# Side-chain variation in a minibinder against Salmolysin

Target, Salmolysin from Bacillota: MNDSFHYLSMANHMMVQKKLMEQLKDTGLTLGQPKVLDYLKDHDGASQKEIAAGCLIEAGSLTSILNRMEEKGLIERKMLNGNRRTFHIFMTESGKKNQKLVEETFEKIEETALNNISEEEQKVFMEIFHRIYRNLAEIK

Starting binder: MTQEELKELEEAVVEMIKFYGILADELARFSRKFKKNMEKYSPGDQEEILQLYADERKYIEDQLEMIADFYQEVKAALQ

Structure prediction before any mutation:
């Protein structure tokens, strides 16, 4: 029964999140914050809308995540020029330090999750996984 | 899935429920702080920010409902 696509898809997601937070527990980071830091690595100064889209985070949860990150000193918000209704998000030095830890942690989790799976199997899996994503993206 | 795998999954689901609960509490706190300082914003900005908080609240509630449903599935499999 627990072998269905929807069950395993949700289960794998939950397990990745659990392992991520376990390995980051001493940092004080909470769920959602690692995704934002990971995105900002290459998009420092992004708008809140850009972060929501790029992280695949619903805008409805991003405000609380960003507020908490700002309180913890991981990011700064700025309203730039004519975009007074759009906040732009910059990592602080503490944010950049934590971003590197997040990057290293994702690498470890992926090594664990893909253990005993050959490079060829991984390549085929990723092609299939992308195809699944595109199929789901067509559902309105 | 083995019983051990299901128990580890149950723990992961509980952590996710806690995560959204923390987001809900933080949202409520920031919403109250905004409402106490609303006069610092234009009426248009006030309306937009209030709508943003309302949208976030609905999203969190929808996520908690979905995760709670999944939690019941995991608990049923542990029975």

All structures and binding outcomes described here were computed, and none was tested by experiment.

## 1. Mutant A12->D

With A12->D, the complex was predicted to form less readily than with the starting binder. A12, in the binder's first helix, had rested against target M14, M15 and K18. The mutant could not be placed reliably, but a carboxylate would plausibly be costly to bury beside two methionines.

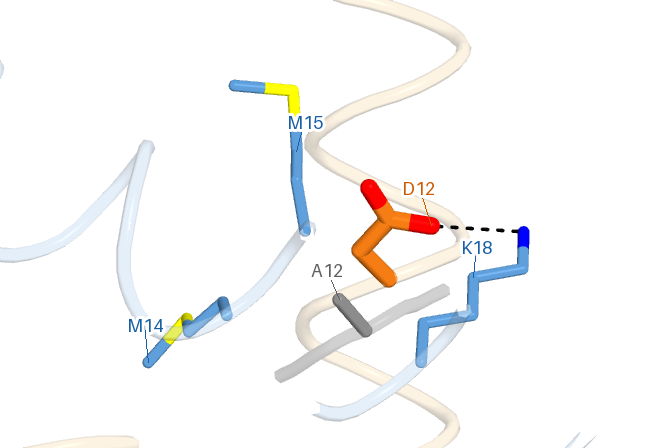
A12->D near target M14, M15 and K18, with the old side chain in gray, the new one in orange and target residues in blue. Dashes in these pictures mark polar contacts in a single prediction; only those that persist from model to model count as bonds in the text.

## 2. Mutant F70->A, A77->L

The variant with F70->A and A77->L was a weaker predicted binder than the starting design. In the second helix, F70 had covered target Y7, M10 and A11, whereas A77 had only grazed target N2. Loss of the ring's hydrophobic packing was a likely cause, although the mutant's geometry was uncertain and the mutations were not separated.

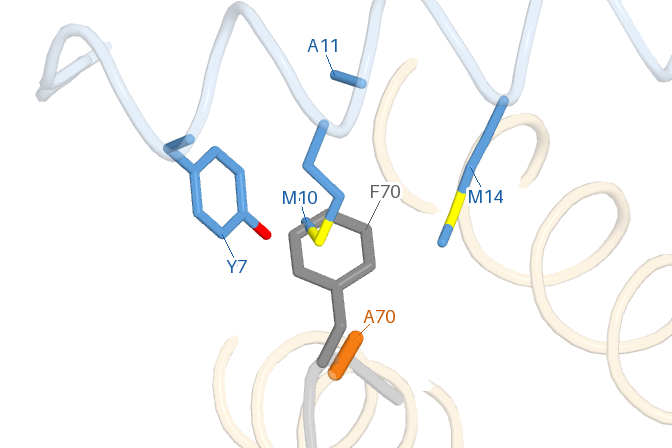
F70->A beside target Y7, M10, A11 and M14.

## 3. Mutant E56->N

When the binder carried E56->N, its predicted affinity fell. E56, in the second helix, had lain against target G60, S61, T63 and S64, hydrogen bonding to the last two, including the T63 backbone. No dependable model of the mutant emerged; the shorter, neutral asparagine probably could not reproduce this network.

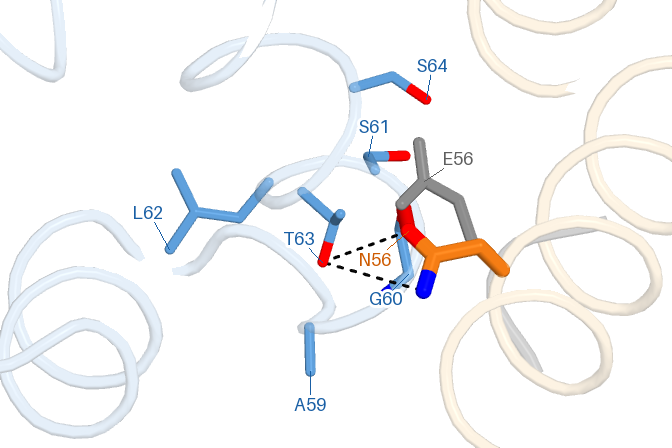
E56->N against the target segment from A59 to S64.

## 4. Mutant E48->D, V74->I

After E48->D and V74->I, both in the second helix, the complex was expected to form less readily. E48 had made a salt bridge with target R85, and V74 had scarcely reached target Y7. Shortening the acid or enlarging the valine could have been responsible, and the mutant's placement was too uncertain to distinguish them.

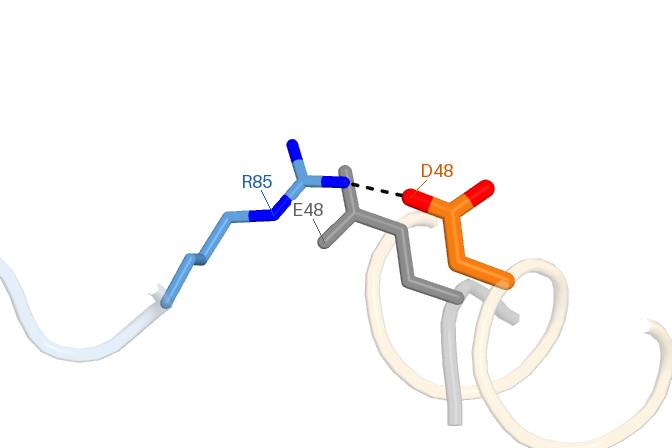
E48->D near target R85.

## 5. Mutant D55->H, E73->D

The variant with D55->H and E73->D was modelled as roughly equivalent in binding to the starting design, which remained the best design so far. In the second helix, position 55 made no persistent target contact with either side chain, and position 73 lost only a marginal approach to target H6 and Y7.

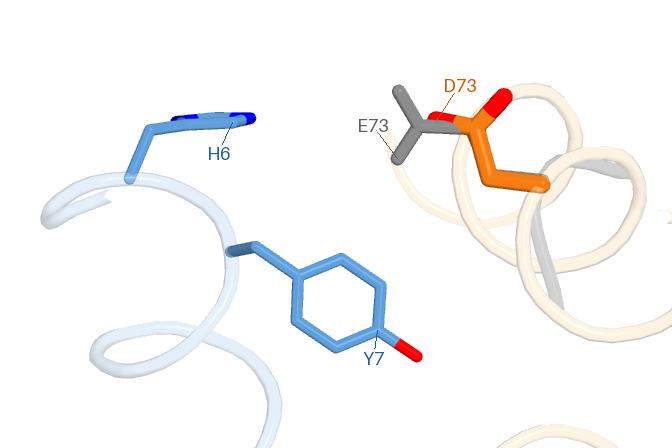
E73->D near target H6 and Y7.

## 6. Mutant L27->N, A77->H

With L27->N and A77->H, predicted affinity rose sharply, and both mutations were carried forward. N27, in the first helix, only brushed target S64, as the leucine had. H77 packed against target M1, whereas the alanine had hardly reached target N2.

Elsewhere, binder F19, Y20 and F30 gained contacts with target M21, L31 and S64, respectively, while binder M66 left target M10. This suggested a resettling of the interface, which could not be credited to either mutation alone.

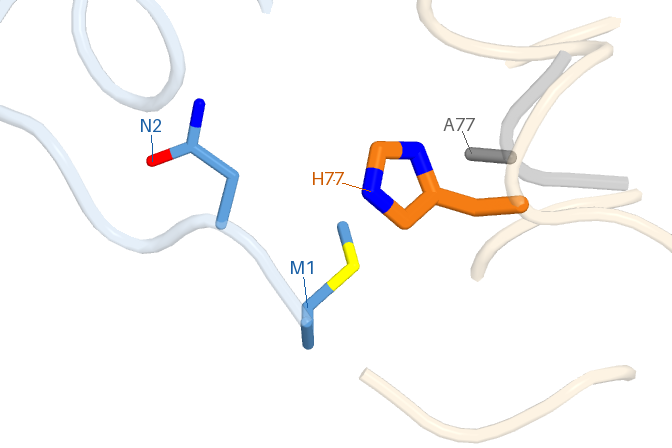
A77->H beside target M1 and N2.

## 7. Mutant E26->D, E56->K

Following E26->D and E56->K, the complex was predicted to form far less readily than with the best design so far. E26, in the first helix, had sat near the like-charged target E71, while E56 had hydrogen bonded to target T63 and S64. The mutant had no reliable binding geometry. Lysine cannot accept hydrogen bonds as a carboxylate does, which offered an explanation, though the pair left it unproven.

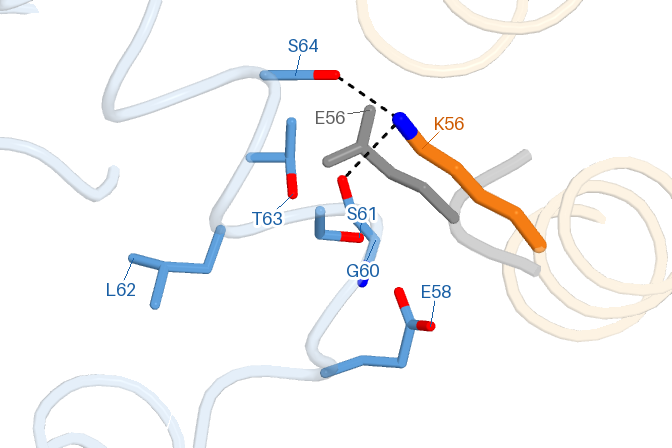
E56->K near target E58 and G60 through S64.

## 8. Mutant A12->E, E56->D

The variant with A12->E and E56->D was a much weaker predicted binder than the best design so far. Its contacts could not be established, but either mutation might have contributed. Glutamate introduced charge where alanine had met target M14, M15 and K18, and aspartate kept the charge at position 56 with less reach toward target T63 and S64.

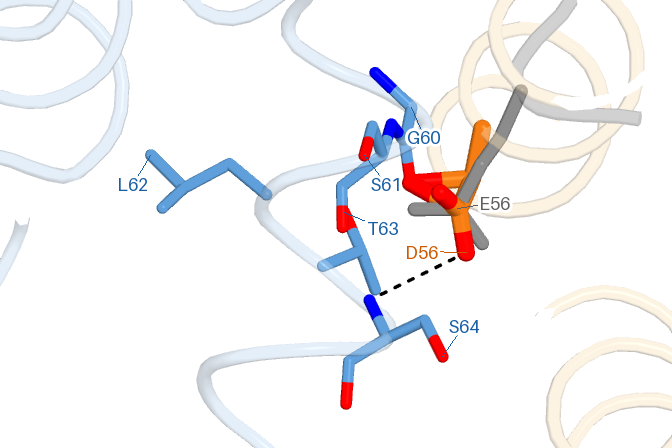
E56->D against target G60 through S64.

## 9. Mutant F30->L

When the binder carried F30->L, its computed affinity dropped steeply. The phenylalanine, in the first helix, had spanned target S64, N67, R68 and E71; leucine retained only N67. Binder Y53 also lost its hydrogen bond to target N67. Leucine apparently covered too little of this target helix and offered no polar interaction in return.

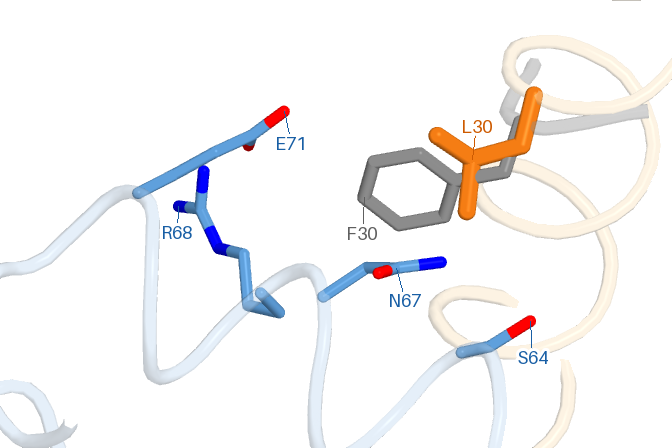
F30->L facing target S64, N67, R68 and E71.

## 10. Mutant Y59->L

With Y59->L, the complex was expected to form much less readily. The tyrosine, in the second helix, had lain on target loop residues G60 and S61, whereas leucine met E58 and G60. Binder V13 lost target M14, although binder M66 regained target M10. A flat ring may have suited the exposed backbone around glycine better than a branched chain.

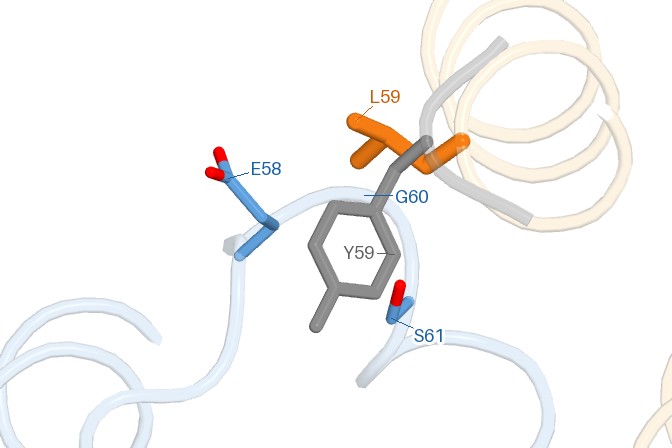
Y59->L beside target E58, G60 and S61.

## 11. Mutant Y20->M

Set against the best design so far, the Y20->M variant was a weaker predicted binder. Y20, in the first helix, had packed against target L31, which methionine only skimmed. Binder E56 lost its hydrogen bond to the target T63 backbone, while binder M66 again met target M10. A rigid aromatic ring probably supported this region better than a flexible chain.

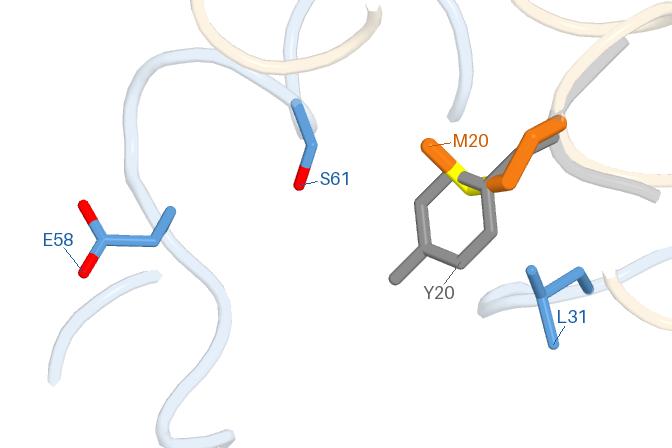
Y20->M near target L31, E58 and S61.

## 12. Mutant F19->Q, Y20->W

With F19->Q and Y20->W, predicted affinity rose, and this mutant became the best design so far. Q19 preserved the phenylalanine's contacts with target M21 and L31 and added a hydrogen bond to the L31 backbone, while W20 kept a ring against L31. Binder E26 gained packing with target R68, and binder Y59 lost target G60. Loops often leave backbone groups free to pair with an amide, so the new bond plausibly helped, but its effect was not isolated.

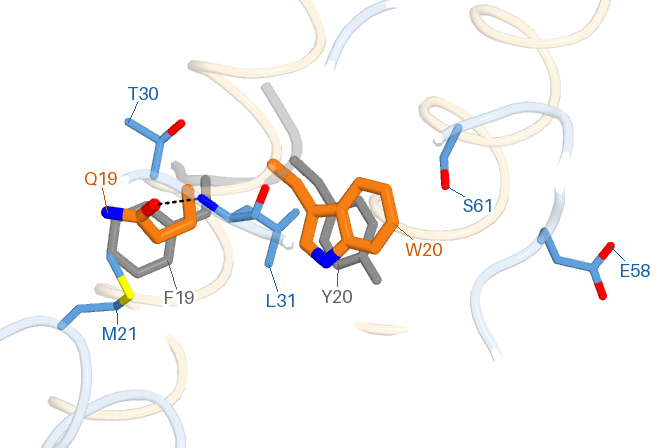
F19->Q and Y20->W with target M21, T30, L31, E58 and S61.

## 13. Mutant A12->W

After A12->W, the complex was predicted to form far less readily. Tryptophan kept target M14 and K18 and hydrogen bonded to the M14 backbone, but lost M15. Binder E8 lost target M15 and its salt bridge to target K19, and binder L9 shifted from target Y7 to M14. The bulky ring seemingly displaced its neighbours, outweighing a salt bridge gained between binder D45 and target R85.

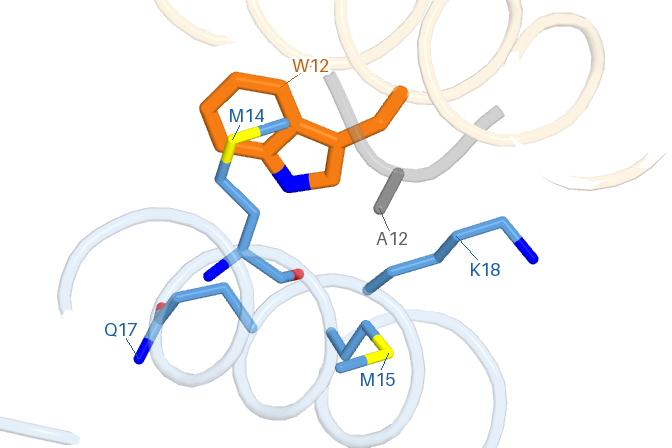
A12->W among target M14, M15, Q17 and K18.

## 14. Mutant R29->K, F30->D

The variant with R29->K and F30->D was predicted to bind about as well as the best design so far and was not retained. K29 lost the arginine's salt bridge to target E71 and stayed near the like-charged target R68. D30 exchanged aromatic packing for a hydrogen bond to target N67 and a salt bridge with R68, though it lay close to the acidic E71. Amid other contact shifts, these polar gains may have offset the losses.

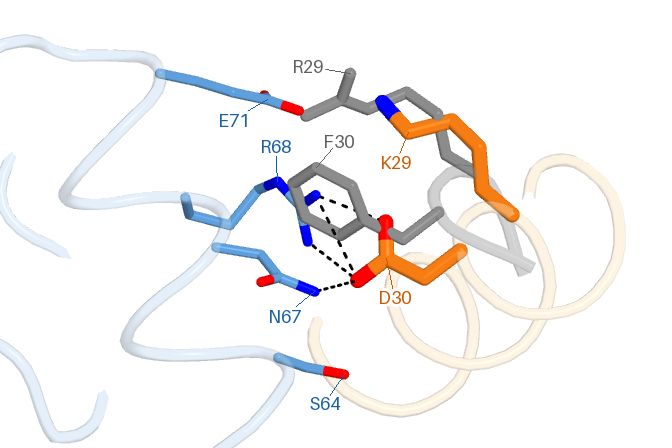
R29->K and F30->D facing target S64, N67, R68 and E71.

## 15. Mutant E26->D

When the binder carried E26->D alone, its predicted affinity rose, and the mutation was kept. Aspartate still packed against target R68, now formed a salt bridge with it, and no longer sat close to target E71. Binder Y59 also recovered target G60. The shorter acid apparently traded repulsion for attraction, which pointed to E56->K as the liability in mutant 7.

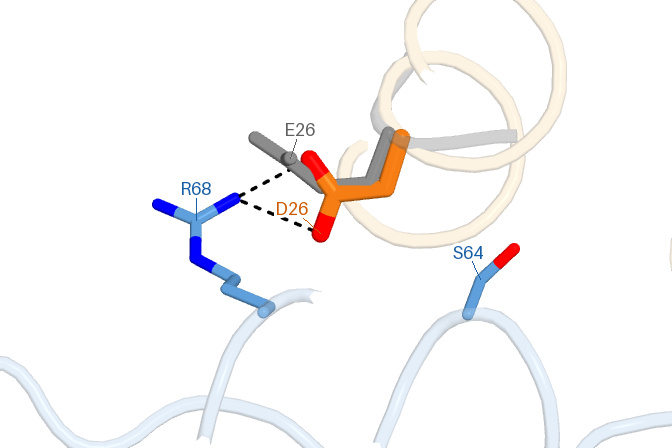
E26->D beside target S64 and R68.

## 16. Mutant W20->Y, I49->M

With W20->Y and I49->M, the complex was expected to form about as readily, and neither mutation was adopted. Tyrosine kept the tryptophan's contact with target L31 but not with S61. Position 49, in the second helix, had no lasting target contact in either form. Either ring thus seemed adequate at position 20, indirectly suggesting that Q19 mattered more in mutant 12.

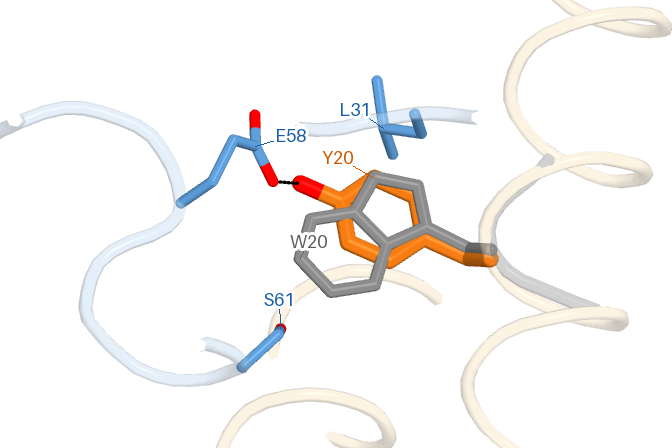
W20->Y near target L31, E58 and S61.

## The final design and the target's preferences

Mutant 15 was the best design overall. It carried F19->Q, Y20->W, E26->D, L27->N and A77->H, and was predicted to bind far better than the starting design, through a confidently modelled interface.

Final binder: MTQEELKELEEAVVEMIKQWGILADDNARFSRKFKKNMEKYSPGDQEEILQLYADERKYIEDQLEMIADFYQEVKAHLQ

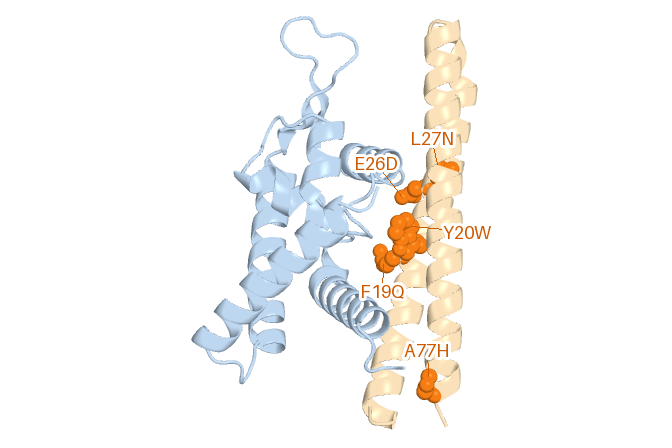
The final complex, with the target in pale blue, the binder in pale orange and side chains that differ from the start as orange spheres.

Along the target helix from Y7 to K18, the predictions favored a small, nonpolar residue at binder position 12 and, less certainly, a large hydrophobic ring at 70. Around target L31, they favored an aromatic residue at 20 and probably a backbone-bonding amide at 19. Target G60 to S64 was best matched by glutamate at 56 and tyrosine at 59. Near target R68, the preference was for a short acid at 26 and phenylalanine at 30, although aspartate at 30 was tolerated alongside binder K29. Binder N27 and H77 were favored as a pair.

The changes to avoid, according to the predictions, were an acid or a bulky ring at 12, a shorter or positive side chain at 56, and replacement of the rings by methionine at 20 or leucine at 30 or 59.